User: The target is a transcriptional regulator from Actinomycetes: MTTSGRPLKDILPNVIHSPIRLSILGVLNQVDQIYFSDLKGLIGVSDAELSRQLRVLEQDHIVAISKRRENRKSVTVVSLTEDGRSRFEDYLSELNTIVNGRL

The starting binder is this nanobody, numbered sequentially along its chain: EVQLVESGGGLVQAGGSLRLFCAASGFTVSDYVMAWLRQAPGKRREWVALIFLGGFTIYADSVKDRFTISRDNAKNTVSLQMNSLKPEDTAIYFCARISDEDGLLWGQGTQVTVSS

Predicted starting complex, target first:
Amino acid sequence: MTTSGRPLKDILPNVIHSPIRLSILGVLNQVDQIYFSDLKGLIGVSDAELSRQLRVLEQDHIVAISKRRENRKSVTVVSLTEDGRSRFEDYLSELNTIVNGRL
Amino acid sequence: EVQLVESGGGLVQAGGSLRLFCAASGFTVSDYVMAWLRQAPGKRREWVALIFLGGFTIYADSVKDRFTISRDNAKNTVSLQMNSLKPEDTAIYFCARISDEDGLLWGQGTQVTVSS
């Protein structure tokens, strides 16, 4: 329970609050797009785990996933949607609200 | 039990530097998003630096280019290097862990006082 009197999930969006998903959003917020392989290396998780996490974010319209052919290979490119960027910035703003503990 | 213990605070002249440390127990710091928060006298507590999985970092505009958050996975610690300190940086500094189950956990804090 937070000090605001509201359930924690209403203050911190569950889809963004996860350590892995937060880290994905942190990276994506600094770039226009990134290869899946580079994102995986930066976060330090398996292909399967990153795919699962990106699927969650995609279903909530936070990220966009593109498949492309480059040099005769299929590659996956990930980016933050406009809505996803706004929601991440809102999360950072809500973090300050939570740490201050409204009575 | 999960605990965060901050240290390294003190009195420093404006323009000086100070390094804060956060010792974590009961969890592995590299598995979480870790943060430094601060609370100046009479003001709201605010985040100032975040370090994400894989080591990517984000800073509040007020400290950008002056503060550096880092972690030492071998020692299970997080630290904050503070350079070019200003009187406005005077605050209690807290180390925090962001968790989807418990929200935020932070320690008792360490006082930083910057004299003009």

Advisor: All structures and effects on binding here are computed predictions, with no experimental test behind them.

User: What happens with binder mutations Phe52 to Tyr, Ser99 to Thr and Glu101 to Gly?

Advisor: Predicted affinity is much lower than for the starting design, which remains the current lead. Phe52 in CDR2 rests against target Leu22 and Ser23, while the two CDR3 residues make no lasting contact. Burying tyrosine's hydroxyl may be costly, but the variant has no reliable modeled placement to confirm that.

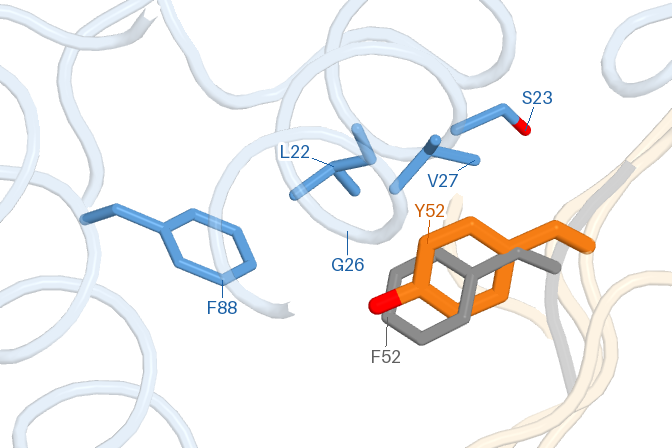
Phe52 to Tyr near target Leu22 and Ser23, with the old side chain gray, the new one orange and target residues blue. Only one of the repeated predictions is pictured each time, with dashes for its possible hydrogen bonds; the text counts only contacts that most of the models share.

User: What about Gly54 to Met, Ile58 to Phe and Gly103 to Asn?

Advisor: This variant is expected to be a weaker binder. In the current lead, CDR2's Ile58 meets target Phe88, Gly54 grazes target Leu42 and Ile43, and CDR3's Gly103 brushes target Leu8. All three mutations add bulk, so crowding is possible, though the new contacts are uncertain.

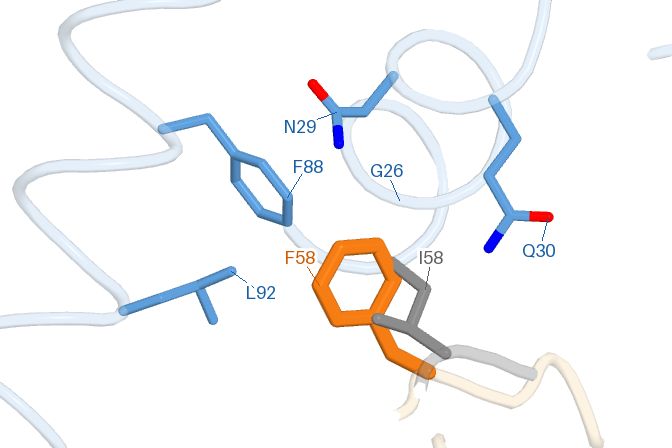
Ile58 to Phe near target Gln30, Phe88 and Leu92.

User: And Phe52 to Leu with Gly54 to Val?

Advisor: The pair is expected to reduce affinity greatly. Leucine removes the flat ring lying against target Leu22 and Ser23, and valine restricts the CDR2 backbone near target Leu42 and Ile43. Either could disturb the loop's fit, but the variant cannot be placed with confidence.

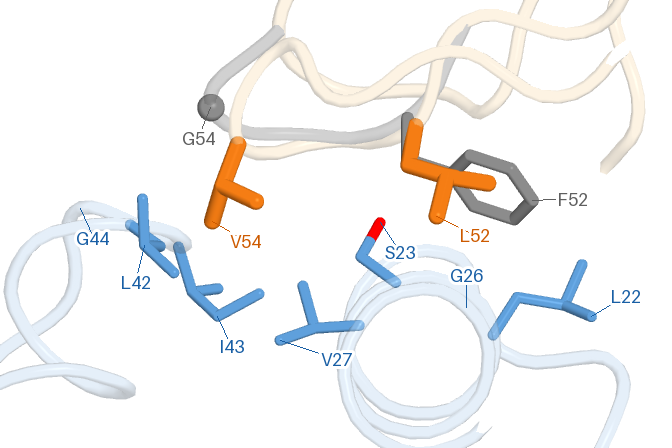
Phe52 to Leu and Gly54 to Val, overlaid on the current lead's pose near target Leu22, Ser23, Leu42 and Ile43.

User: How do Leu50 to Tyr and Gly54 to Glu fare?

Advisor: Predicted affinity is far lower. Both original CDR2 residues sit at the edge of nonpolar target patches, Leu50 by Leu92 and Leu95, and Gly54 by Leu42 and Ile43. A hydroxyl and a charge may suit those surfaces poorly, although no dependable complex emerges.

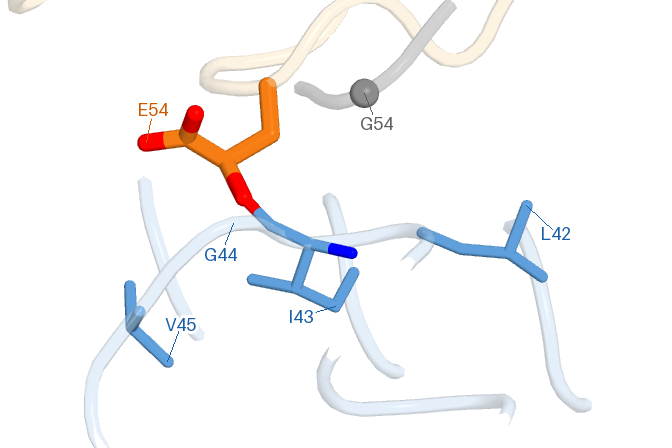
Gly54 to Glu beside target Leu42 and Ile43.

User: Suppose Leu50 to Tyr comes with Phe56 to Ala and Asp100 to Pro.

Advisor: That is expected to reduce affinity. Alanine strips away the CDR2 ring covering target Gly26, Val27 and Gln30, and proline stiffens CDR3 where Asp100 meets target His17. Lost packing is a plausible cause, but the variant's position on the target is unresolved.

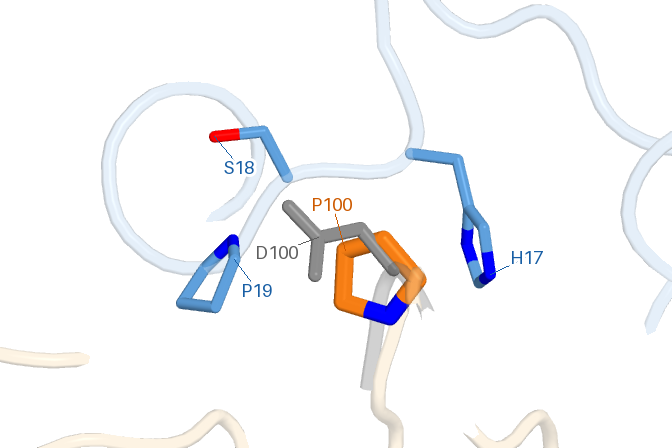
Asp100 to Pro near target His17 and Pro19.

User: What of Phe56 to Tyr, Ile98 to Tyr and Ser99 to Arg?

Advisor: A much weaker binder is expected. CDR3's Ile98 makes a hydrophobic contact with target Leu95, where tyrosine may be too large. The other mutations add a hydroxyl to the ring by target Val27 and a charge at a position with no stable partner. The model is too uncertain to separate these effects.

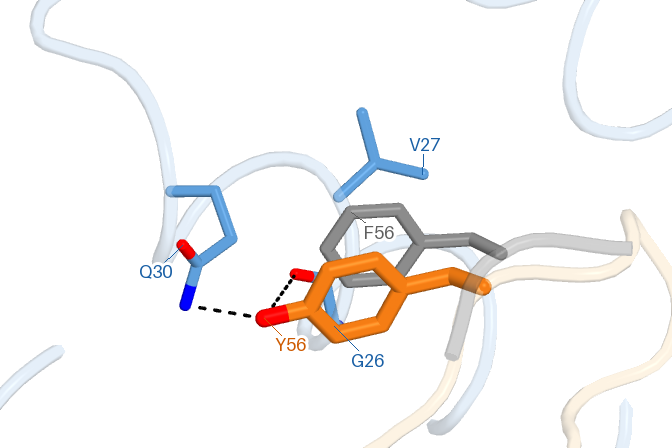
Phe56 to Tyr beside target Gly26, Val27 and Gln30.

User: And Phe56 to Tyr with Ile58 to Val?

Advisor: Predicted affinity is much lower, with no trustworthy binding geometry. Valine shortens the side chain that reaches target Phe88, and tyrosine's hydroxyl may lack a partner around target Val27. Both variants carrying Tyr56 fare badly, though neither isolates it.

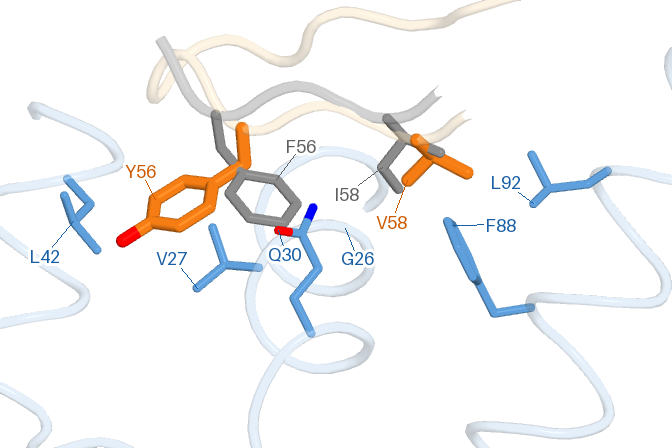
Phe56 to Tyr and Ile58 to Val near target Val27, Gln30 and Phe88.

User: What do Phe56 to Trp and Gly103 to Ser do?

Advisor: They are expected to enhance affinity, and this variant becomes the current lead. Trp56 keeps the packing against target Val27 and Gln30, reaches Leu42 and hydrogen bonds to the backbone of Gly26. Its indole offers a broader surface and a ring NH that phenylalanine lacks.

Where Gly103 only brushes target Leu8, Ser103 lies against target Thr3 and Ser4 and hydrogen bonds to the backbone of Arg6. Elsewhere, binder Val2, Ile58 and Asp100 gain contacts, while framework Trp47 loses its hydrogen bond to target Leu92 and its contact with Leu95. Either mutation could supply the benefit.

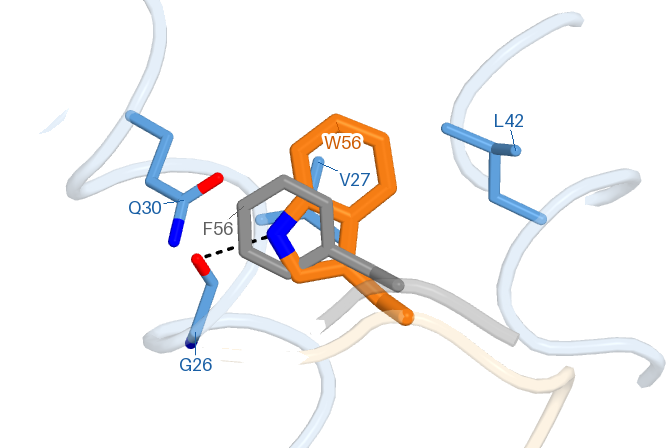
Phe56 to Trp among target Gly26, Val27, Gln30 and Leu42.

User: On that background, what about Ser99 to Glu and Asp102 to Gly?

Advisor: Predicted affinity is lower, so neither is kept. In the current lead, the backbone of Ser99 hydrogen bonds to target His17, whereas Glu99 merely skims target Ile16. Binder position 102 makes only glancing contacts before and after. The nanobody shifts, bringing its Ile98 against target Leu22 but parting Val2, Ile58 and Asp100 from target Met1, Phe88 and His17, respectively. Those losses may outweigh the gain.

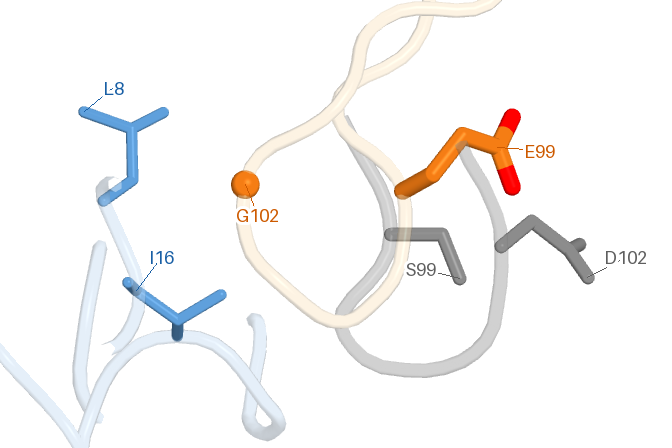
Ser99 to Glu and Asp102 to Gly near target Leu8 and Ile16, with the old binder overlaid on the new pose.

User: How about Val33 to Ala and Gly54 to Trp?

Advisor: This is expected to be a far weaker binder, and its placement is unclear. Alanine trims a CDR1 side chain that touches target Pro19 and Leu22, while tryptophan adds a large ring near target Leu42 and Ile43. Every variant replacing Gly54 so far loses ground, suggesting that the loop needs glycine's small size or flexibility, though other mutations always come along.

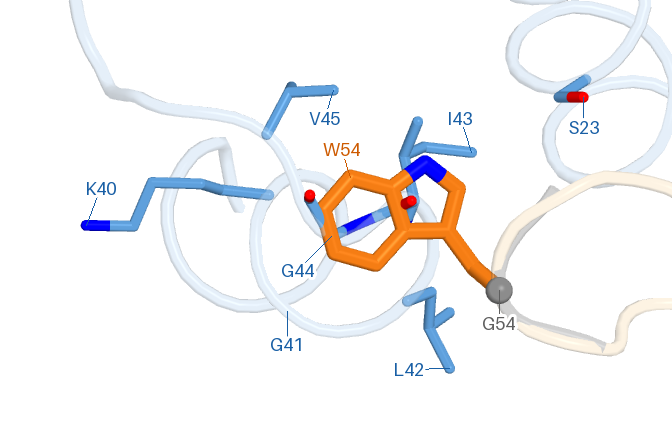
Gly54 to Trp, overlaid on the current lead's pose near target Leu42 and Ile43.

User: What follows from Asp100 to Leu, Ser103 to Ile and Leu104 to His?

Advisor: A large drop in affinity is predicted. These CDR3 mutations remove the carboxylate near target His17, the hydroxyl available to the backbone of target Arg6, and the leucine against target Leu8 and Val99. Leu104 also shares a backbone hydrogen bond with target Ser4. Reversing the polar and nonpolar pattern could spoil this fit, but the new contacts cannot be assigned.

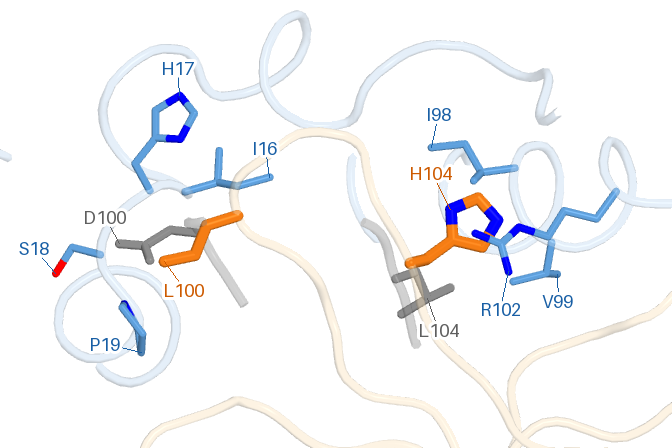
Leu104 to His and Asp100 to Leu near target His17, Pro19 and Val99.

User: And Ile58 to Met, Glu101 to Asp and Asp102 to Gly?

Advisor: Predicted affinity is higher, so all three join Trp56 and Ser103 in the current lead. Ile58 contacts target Gln30, Phe88 and Leu92; Met58 gives up Leu92 and adds Gly26 and Asn29, perhaps because its unbranched chain can follow the helix surface. Asp101 lightly touches target Lys9 and His17, where Glu101 has no regular partner. Gly102 trades faint contacts with target Pro7 and Leu8 for a hydrogen bond from its own backbone to His17.

Binder Leu104 also gains target Leu95, while binder Val2, Val33 and Leu37 lose contacts. No single mutation earns the credit, and since Gly102 also appears in the unfavorable Glu99 variant, its value may depend on its neighbors.

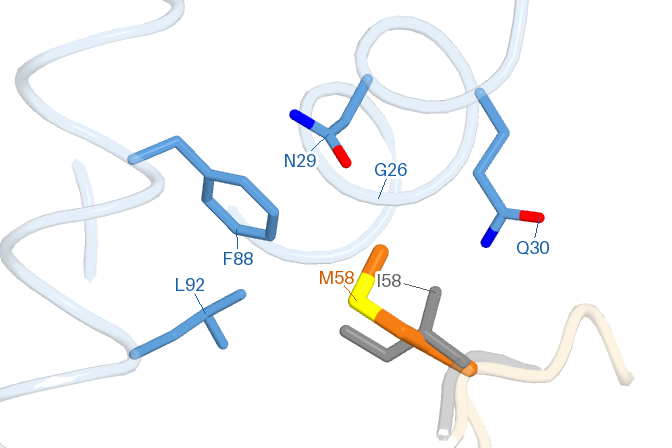
Ile58 to Met among target Gly26, Asn29, Gln30 and Phe88.

User: What happens with Asp31 to Phe and Leu104 to Tyr?

Advisor: They are expected to reduce affinity sharply. Position 31 in CDR1 hardly reaches target Pro19 with either side chain. Tyr104 keeps leucine's contact with target Leu95 and adds Val99, but binder Ile98 loses its hold on Leu95. The ring may displace that neighbor, though the contacts do not explain so large a drop.

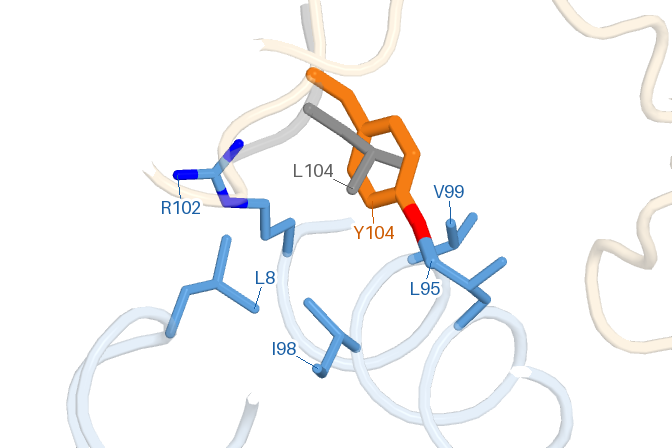
Leu104 to Tyr near target Leu95 and Val99.

User: What about Met58 to Arg, Asp100 to Leu and Asp101 to Ser?

Advisor: Predicted affinity is far lower than for the current lead. Arginine brings a charge to where methionine lies against target Gly26 and Phe88, and both aspartates on the fringe of target His17 disappear. Burying that charge may be unfavorable, but there is no convincing bound arrangement to judge from.

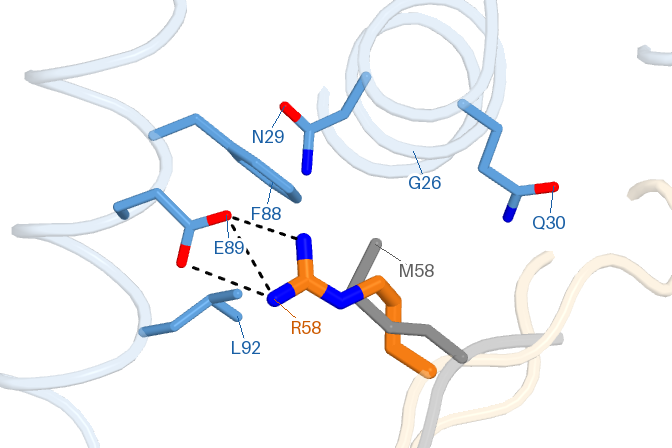
Met58 to Arg near target Asn29, Gln30 and Phe88.

User: And Asp31 to Glu, Phe52 to Tyr and Asp100 to Tyr?

Advisor: The variant is expected to bind much more weakly, and its orientation is uncertain. The two aspartates only graze the target around Pro19, whereas Phe52 nestles against target Leu22, Ser23 and Gly26. That makes Tyr52 a reasonable suspect, consistent with the earlier variants at this position.

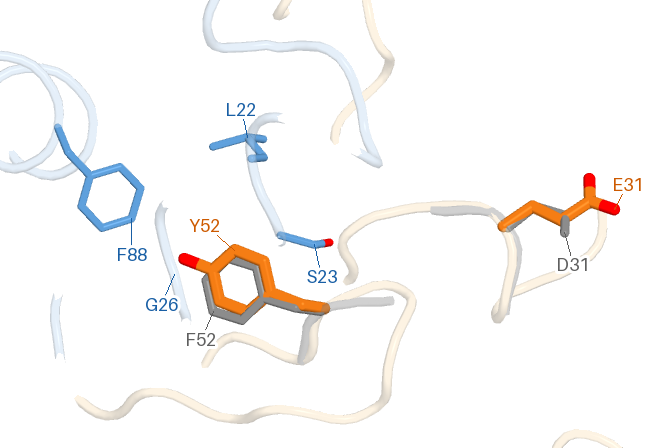
Phe52 to Tyr and Asp31 to Glu, overlaid on the current lead's pose with target Leu22, Ser23 and Gly26.

User: How do Ile98 to Met and Gly102 to Ile fare?

Advisor: Predicted affinity falls steeply, so the current lead stands. Methionine reshapes the side chain meeting target Leu95, and isoleucine may prevent the backbone conformation that lets Gly102 bond to target His17. Without a reliable model of the complex, both ideas remain tentative.

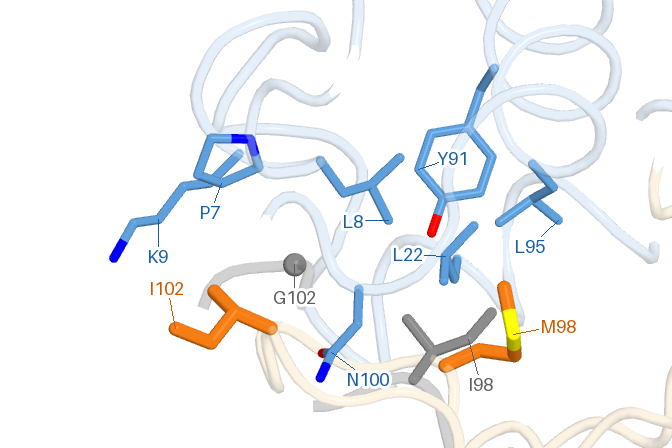
Gly102 to Ile and Ile98 to Met, overlaid on the current lead's pose near target Leu8, Leu22 and Leu95.

User: Which design is best overall?

Advisor: The one combining Phe56 to Trp, Ile58 to Met, Glu101 to Asp, Asp102 to Gly and Gly103 to Ser. Its predicted affinity is much higher than the starting nanobody's, and its interface is modeled with confidence.

Its sequence is: EVQLVESGGGLVQAGGSLRLFCAASGFTVSDYVMAWLRQAPGKRREWVALIFLGGWTMYADSVKDRFTISRDNAKNTVSLQMNSLKPEDTAIYFCARISDDGSLLWGQGTQVTVSS

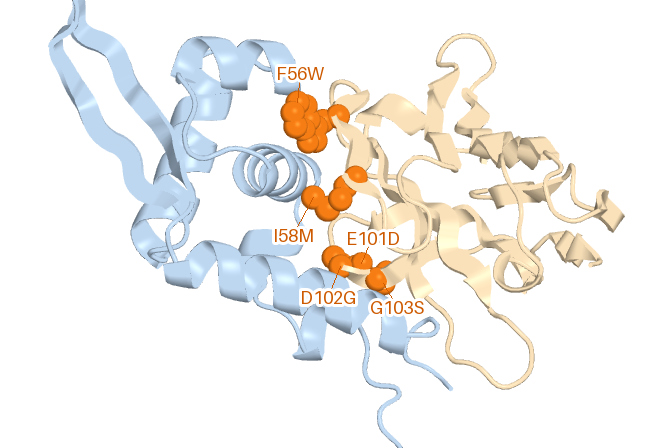
The final complex, with the target pale blue, the binder pale orange and side chains that differ from the start as orange spheres.

User: What does this target want from a binder?

Advisor: The predictions favor close hydrophobic packing on its helices, supported by hydrogen bonds involving backbone atoms. CDR2 carries much of the interface: Phe52 sets a nonpolar ring against target Leu22, Ser23 and Gly26, and Leu53 covers target Pro19 and Ile20. Trp56 supplies a broad ring with a donor for target Gly26, and flexible, uncharged Met58 spans target Asn29, Gln30 and Phe88. The backbones of binder Leu53, Thr57 and Gly102 bond to target Ser23, Gln30 and His17, respectively.

Around this core, the predictions favor aliphatic side chains, with Val33 against target Leu22 and both Ile98 and Leu104 against target Leu95. The framework adds large rings, Trp47 on target Leu92 and Trp106 on target Val99 and Asn100.

They disfavor replacing binder Phe52, Gly54 or Ile98, and placing tyrosine at 50, alanine or tyrosine at 56, a charge at 58, a bulky branched residue at 102 or a ring at 104. Because every variant combines mutations, each of these preferences is an inference.